Target, the toxin of a Mesorhizobium ephedrae toxin-antitoxin system: MKEIAYSKAALKALMRMPANTAALIRSKIEQYAREPETLANNVKTLAGMDGVLRLRVGDWRVVFTETGDVVAIIRVAPRGGAYE

Starting binder, a nanobody: QVQLVESGGGLVQAGGSLRLSCAASGSISIILLMGWYRQAPGKERELVAAITGGGNTNYADSVKGRFTISRDNAKNTVYLQMNSLKPEDTAVYYCNFFILSPAGGFFRARNYWGKGTPVTVSS

A model of the two together, with the target as the first chain:
Amino acid sequence: MKEIAYSKAALKALMRMPANTAALIRSKIEQYAREPETLANNVKTLAGMDGVLRLRVGDWRVVFTETGDVVAIIRVAPRGGAYE
Amino acid sequence: QVQLVESGGGLVQAGGSLRLSCAASGSISIILLMGWYRQAPGKERELVAAITGGGNTNYADSVKGRFTISRDNAKNTVYLQMNSLKPEDTAVYYCNFFILSPAGGFFRARNYWGKGTPVTVSS
Repeated sequence: MKEIAYSKAALKALMRMPANTAALIRSKIEQYAREPETLANNVKTLAGMDGVLRLRVGDWRVVFTETGDVVAIIRVAPRGGAYE
Repeated sequence: QVQLVESGGGLVQAGGSLRLSCAASGSISIILLMGWYRQAPGKERELVAAITGGGNTNYADSVKGRFTISRDNAKNTVYLQMNSLKPEDTAVYYCNFFILSPAGGFFRARNYWGKGTPVTVSS
């Protein structure tokens, strides 16, 4: 299982959302880090950004990068809210 | 490096109450999320109640109005007050802490799970 790291921005988003939503998003991030093929349909590359990916979790999007043994969570935001 | 100690489970008659406690000890930095999960025989583990570091709470539909999650920030402890217990609440209850520590401009996350505390509700 790859190591998972969170940005400060991702932390703040997770702390402000409903607790069950935060728990679901965490569990999907961990599933991706363990078994990425099981979430292949939920993952896309962000346009114009090589190596930057988005994981769909319901109405939420997790923006992350993946290098070596690390999944780095950059941002967590509602649909349409946070691709910058 | 972090250990969780659960207590408060046991045998209770339907309609009764129990209060579960889970205390985290060790090198604790930022607690982002705490929760209670349960697993009945032959079923998958399910989320029962969760509380964020900011105090935001959520409950499974099956326990709303009967269970209350709370925390004591000073003691790194999460509680589950279980009222109006039903036989369907019989399960092993697990606490979970999602704890973050700084790592070079990011935060490394660790999930910690308790060993579980059995709850049996007799009819």

The site combines a strand (E3 to Y6), nearby A72 and I74, and two helices. One helix presents greasy L11, L14 and M15, while the other offers small A19, A22 and A23 alongside polar N20, R26 and E30. Numbering runs sequentially along each chain, without an antibody scheme.

All structures and binding changes here are computed, and none has been checked by measurement. Each candidate edits the baseline, the best design so far.

## Candidate 1: N96H/L100I

In the binder's CDR3, N96 hydrogen-bonds to target R26, and L100 touches target L11. Versus the baseline, N96H/L100I is probably an equally good binder. Its placement is too uncertain to read contacts from, and neither edit is kept.

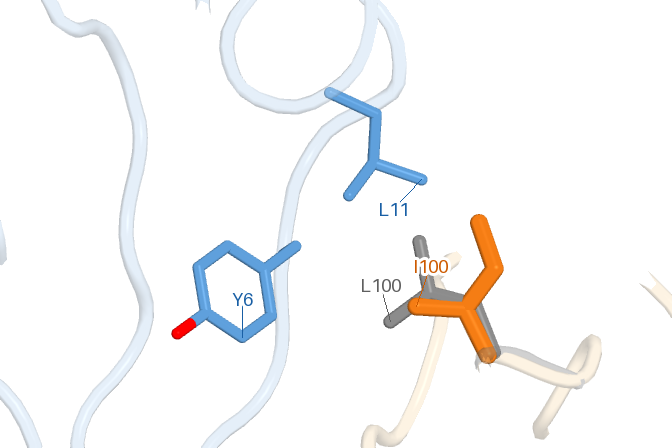
L100I near target Y6 and L11, with the old side chain gray, the new one orange and target residues blue. Here and below, any dashes link polar atoms that lie close in one sampled model; a bond that most other predictions lack is treated as absent in the text.

## Candidate 2: T52S/N111D

T52 in CDR2 rests against target A19, and N111 in CDR3 hydrogen-bonds to target R26 and E30. The pair probably leaves the binder holding less tightly. No reliable structure emerges. Aspartate might repel E30, but the methyl lost at 52 could also matter.

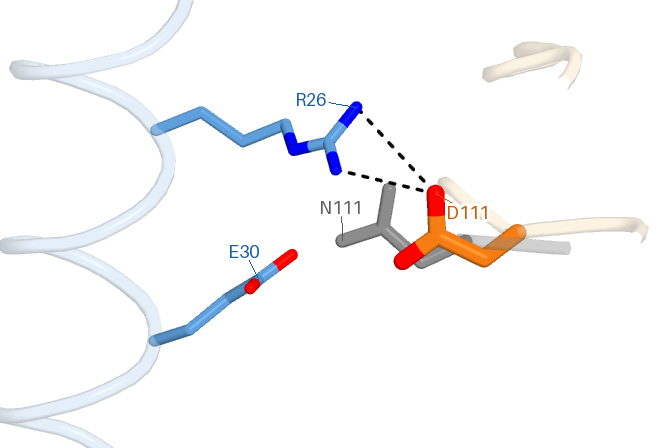
N111D beside target R26 and E30.

## Candidate 3: N111S

Serine shortens the binder side chain that bridges target R26 and E30. The change is predicted to be affinity-neutral. S111 keeps both hydrogen bonds, which may matter more than the packing lost against R26. The baseline stands.

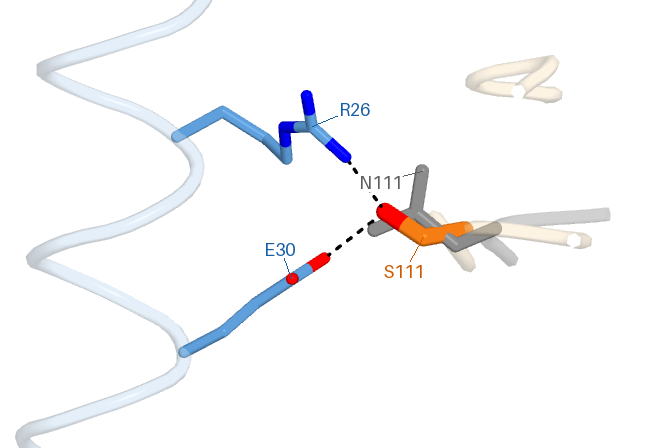
N111S with target R26 and E30.

## Candidate 4: L32V/L100I

L32 in CDR1 touches target L11, L14 and M15, and binder L100 shares L11. The short version: likely no change in binding. Both replacements branch closer to the backbone, but the modelled complex is too uncertain to show how they fit. Neither is kept.

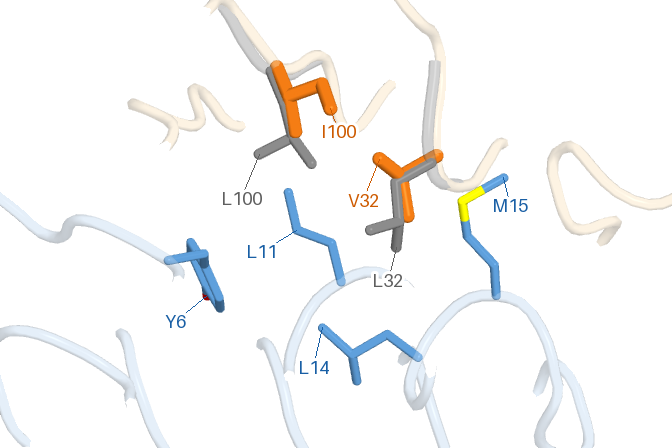
L32V/L100I among target Y6, L11, L14 and M15.

## Candidate 5: F107I

F107 in CDR3 lies against target K8 and L11 and makes a backbone hydrogen bond with Y6. Against the baseline, F107I is probably the weaker binder. Its contacts cannot be assigned reliably, though isoleucine may be a poor substitute for a broad, flat ring.

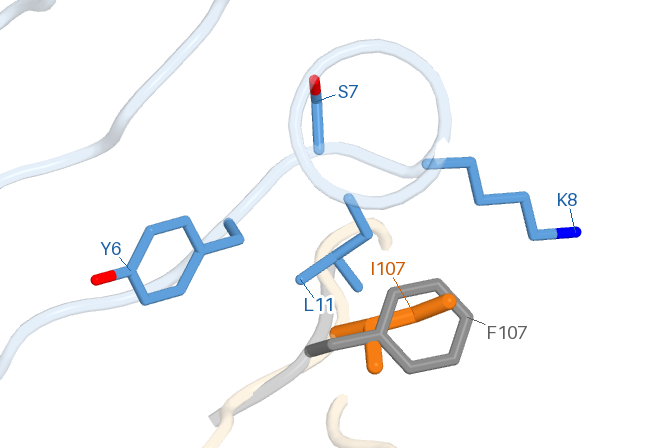
F107I near target Y6, S7, K8 and L11.

## Candidate 6: L33N

L33 in CDR1 covers target A19, A22 and A23. Asparagine probably loosens the binder's grip. There is no dependable structure, but alanine side chains offer an amide no hydrogen bonds to repay its burial.

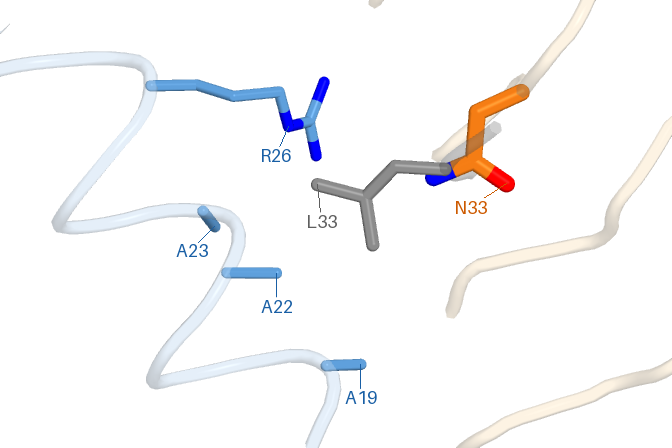
L33N facing target A19, A22, A23 and R26.

## Candidate 7: L32V

This edit alone shortens the binder leucine touching target L11, L14 and M15. It is predicted to enhance affinity greatly, and becomes the baseline.

V32 keeps L11 and L14 but releases M15. Elsewhere, binder I30 reaches target L11, L100 reaches Y6, and F107 reaches S7. The smaller side chain may let the loops settle closer. Candidate 4 had the same edit without the gain, suggesting that L100I cancels the benefit.

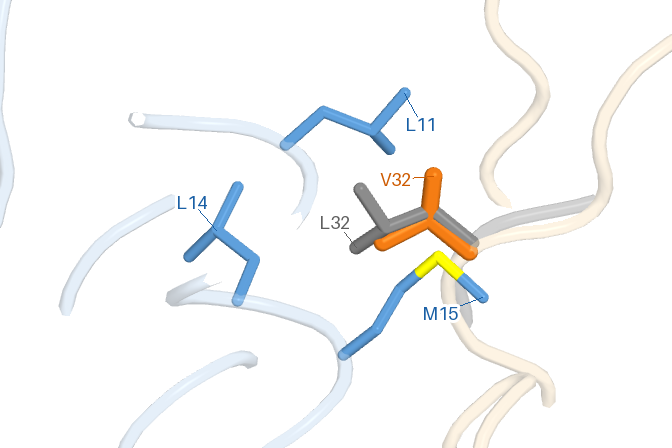
L32V against target L11, L14 and M15.

## Candidate 8: L33I/R110L

Binder L33 covers the target's three alanines, while R110 in CDR3 now only grazes target E3. In short, binding is likely much worse. I33 keeps A22 and A23 but loses A19, and L110 makes no lasting contact, although binder A109 gains target I4. Either a poorer fit at 33 or the lost charge at 110 could be responsible.

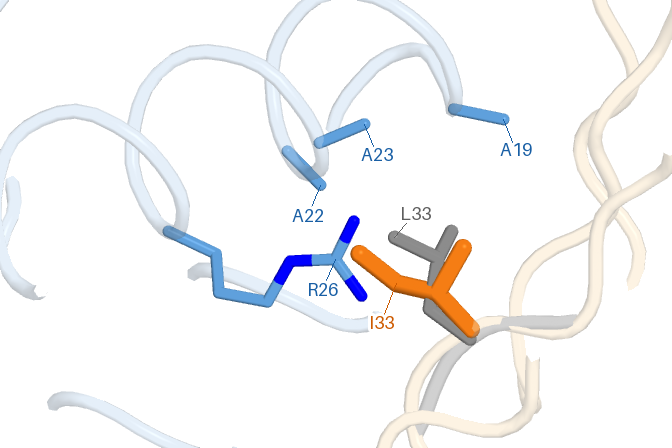
L33I beside target A19, A22, A23 and R26.

## Candidate 9: N58T

N58 in CDR2 touches target A19 and N20 and hydrogen-bonds to N20. The variant probably binds about as well as the baseline. T58 touches both residues without the hydrogen bond, and binder A50 loses A19, so those two interactions seem dispensable here. N58 stays.

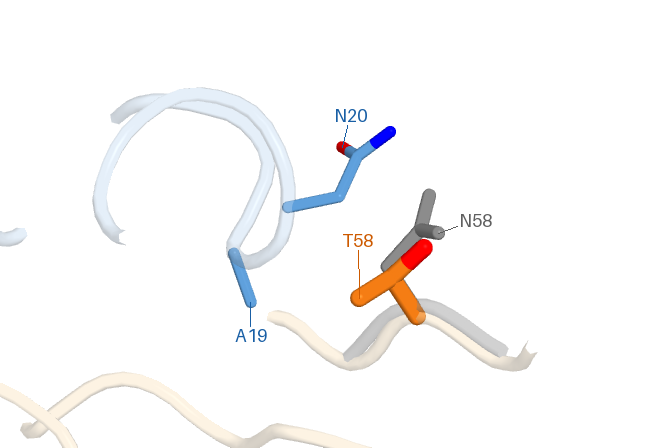
N58T next to target A19 and N20.

## Candidate 10: F106W

F106 in CDR3 spreads across target A5, Y6, S7, A72 and I74. Tryptophan probably tightens binding, and the edit joins the baseline. W106 keeps all of these except I74. The larger ring may cover the strand surface better, though the contacts alone don't explain the gain.

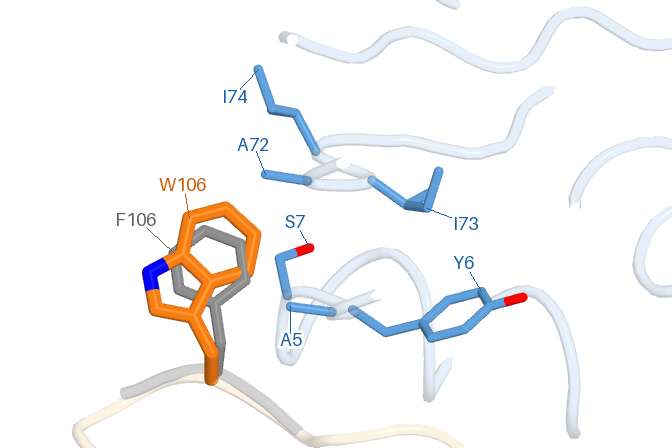
F106W over target A5, Y6, S7, A72, I73 and I74.

## Candidate 11: L33V/R108S

Binder L33 sits on the alanine patch, and R108 in CDR3 forms a salt bridge with target E3. Together, the edits are predicted to reduce affinity sharply. The complex cannot be placed with confidence. Valine has less reach and serine has no charge, so either could contribute.

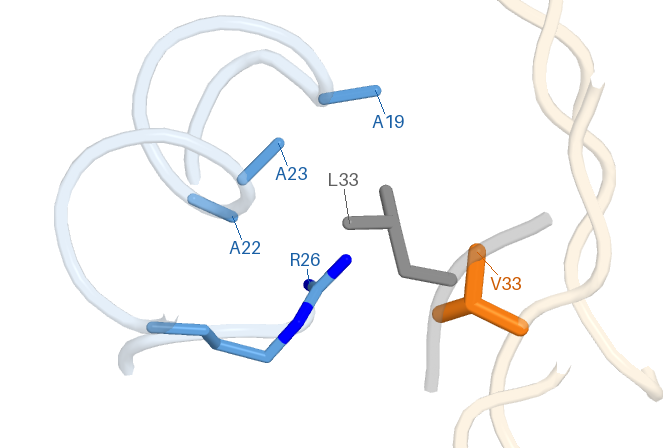
L33V near target A19, A22, A23 and R26.

## Candidate 12: F107S

Binder F107 now touches target Y6, S7, K8 and L11, besides its backbone bond to Y6. The upshot for serine: likely far worse binding. The backbone bond survives, but all the packing goes. Taken with F107I, this suggests that the ring itself matters.

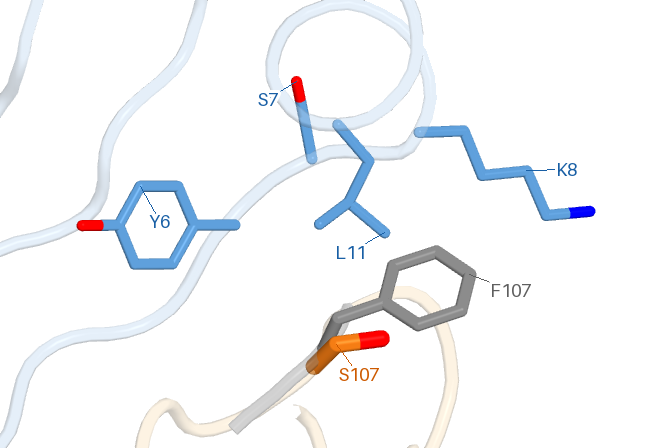
F107S with target Y6, S7, K8 and L11.

## Candidate 13: N111R

Arginine replaces the binder's neutral bridge between target R26 and E30. Compared with the baseline, this is probably the weaker binder. R111 touches both and forms a salt bridge with E30, but also brings positive charge close to R26. Repulsion and the lost hydrogen bond to R26 may outweigh the new pairing.

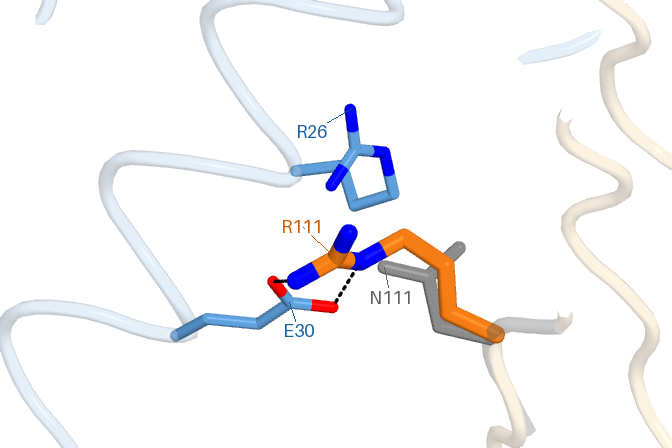
N111R alongside target R26 and E30.

## Candidate 14: A109Y/N111H

A109 in CDR3 touches target Y6 and shares a backbone hydrogen bond with I4, while binder N111 bridges R26 and E30. These edits probably leave the binder less tightly bound.

Y109 keeps the backbone bond, touches I4 and Y6, and reaches R26 and E30, hydrogen-bonding to both. H111 retains only E30. Binder N58 gains a bond to the target's A19 backbone, and F98 gains L14. The added contacts don't explain the decline, though two rings may crowd this corner.

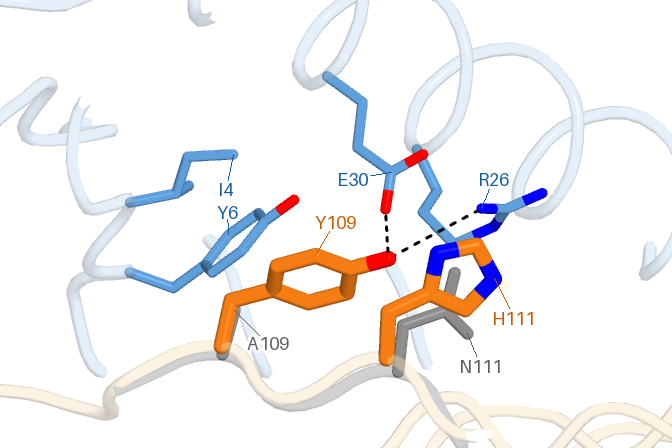
A109Y/N111H around target I4, Y6, R26 and E30.

## Candidate 15: A103R/A109G

In CDR3, A103 has no consistent target contact, and A109 meets target I4 and Y6. The pair is predicted to enhance affinity, and both edits carry forward.

R103 only brushes target E3, and G109 has just faint contact with I4 and Y6. Over in CDR2, G54 gains a backbone hydrogen bond with target M15. Charge attraction or a more flexible loop might help, but the two edits cannot be separated.

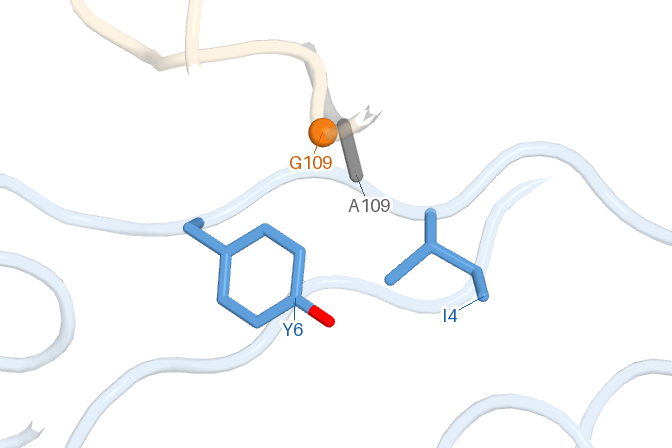
A109G beside target I4 and Y6.

## Candidate 16: T52V/F98Y

Binder T52 now touches target M15 and A19 and hydrogen-bonds to the M15 backbone. F98 in CDR3 lies against target Y6 and R26. Put briefly, binding is likely better, and the baseline takes both edits.

V52 keeps its packing without the hydrogen bond, while Y98 keeps its packing and adds a hydrogen bond to Y6. Binder G109 regains the backbone bond with target I4, but L33 loses A19, and N56 loses a bond to the M17 backbone. Valine may suit its greasy neighbours and the tyrosine hydroxyl may anchor CDR3, though neither is tested alone.

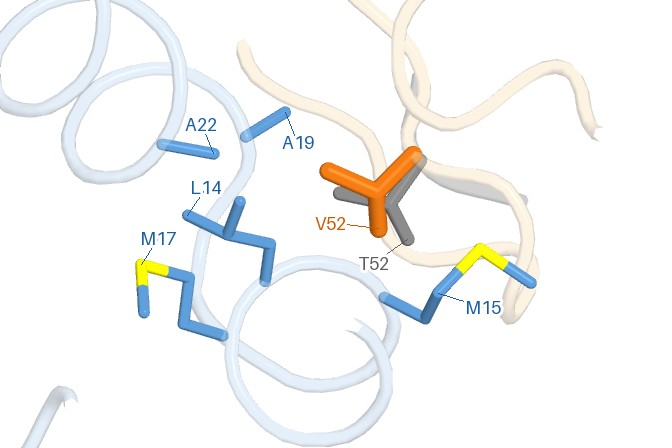
T52V among target L14, M15, M17, A19 and A22.

## Candidate 17: L33G/G53N

Binder L33 now touches target A22 and A23, and G53 in CDR2 just skims target M15. Versus the baseline, this is probably a much weaker binder. No trustworthy structure results. Glycine would leave the alanines uncovered, and asparagine could strain the CDR2 turn.

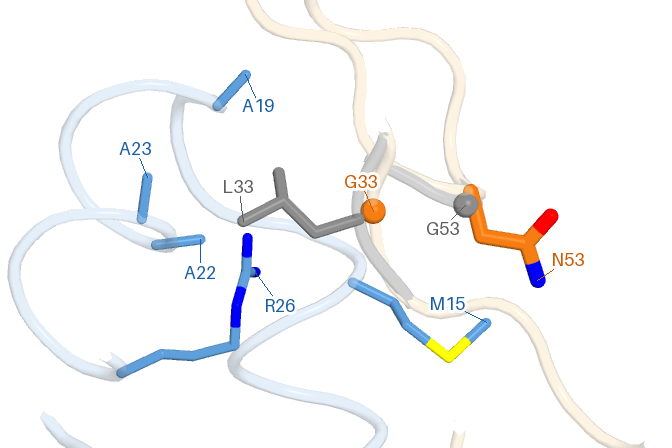
L33G/G53N near target M15, A19, A22, A23 and R26.

## What the target wants

The best design is candidate 16, carrying L32V/T52V/F98Y/A103R/F106W/A109G. It has a confidently modelled interface and is predicted to bind far better than the start.

Final sequence: QVQLVESGGGLVQAGGSLRLSCAASGSISIIVLMGWYRQAPGKERELVAAIVGGGNTNYADSVKGRFTISRDNAKNTVYLQMNSLKPEDTAVYYCNFYILSPRGGWFRGRNYWGKGTPVTVSS

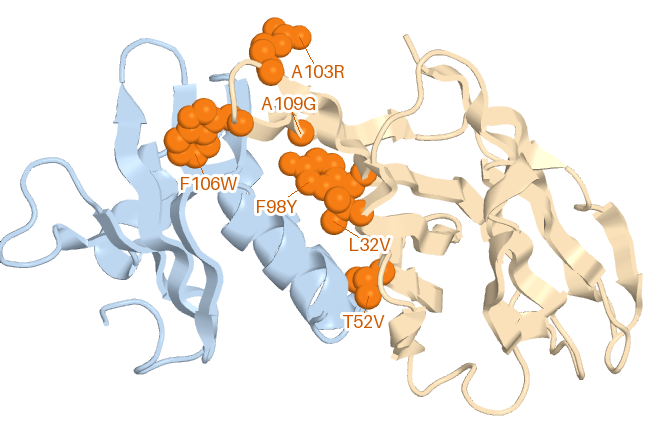
The final complex, with the target pale blue, the binder pale orange and side chains changed from the start as orange spheres.

The predictions favor compact hydrophobic side chains against the target's helices. The clearest case is valine at binder position 32, beside L14 and M15, with leucine retained at 100. They also favor leucine at 33 over the alanines: every candidate replacing it fares worse, although only L33N isolates the position.

Along the target's strand, they favor aromatics, with tryptophan at binder position 106 and phenylalanine at 107, backed by main-chain hydrogen bonds to target Y6 and I4. V52 with Y98, and R103 with G109, are supported only as pairs.

Facing target R26 and E30, they favor a small, neutral hydrogen-bonding residue at 111, either asparagine or serine. The changes to avoid are a polar residue at 33, losing the ring at 107 and arginine at 111, and probably also aspartate at 111 or bulky rings at both 109 and 111.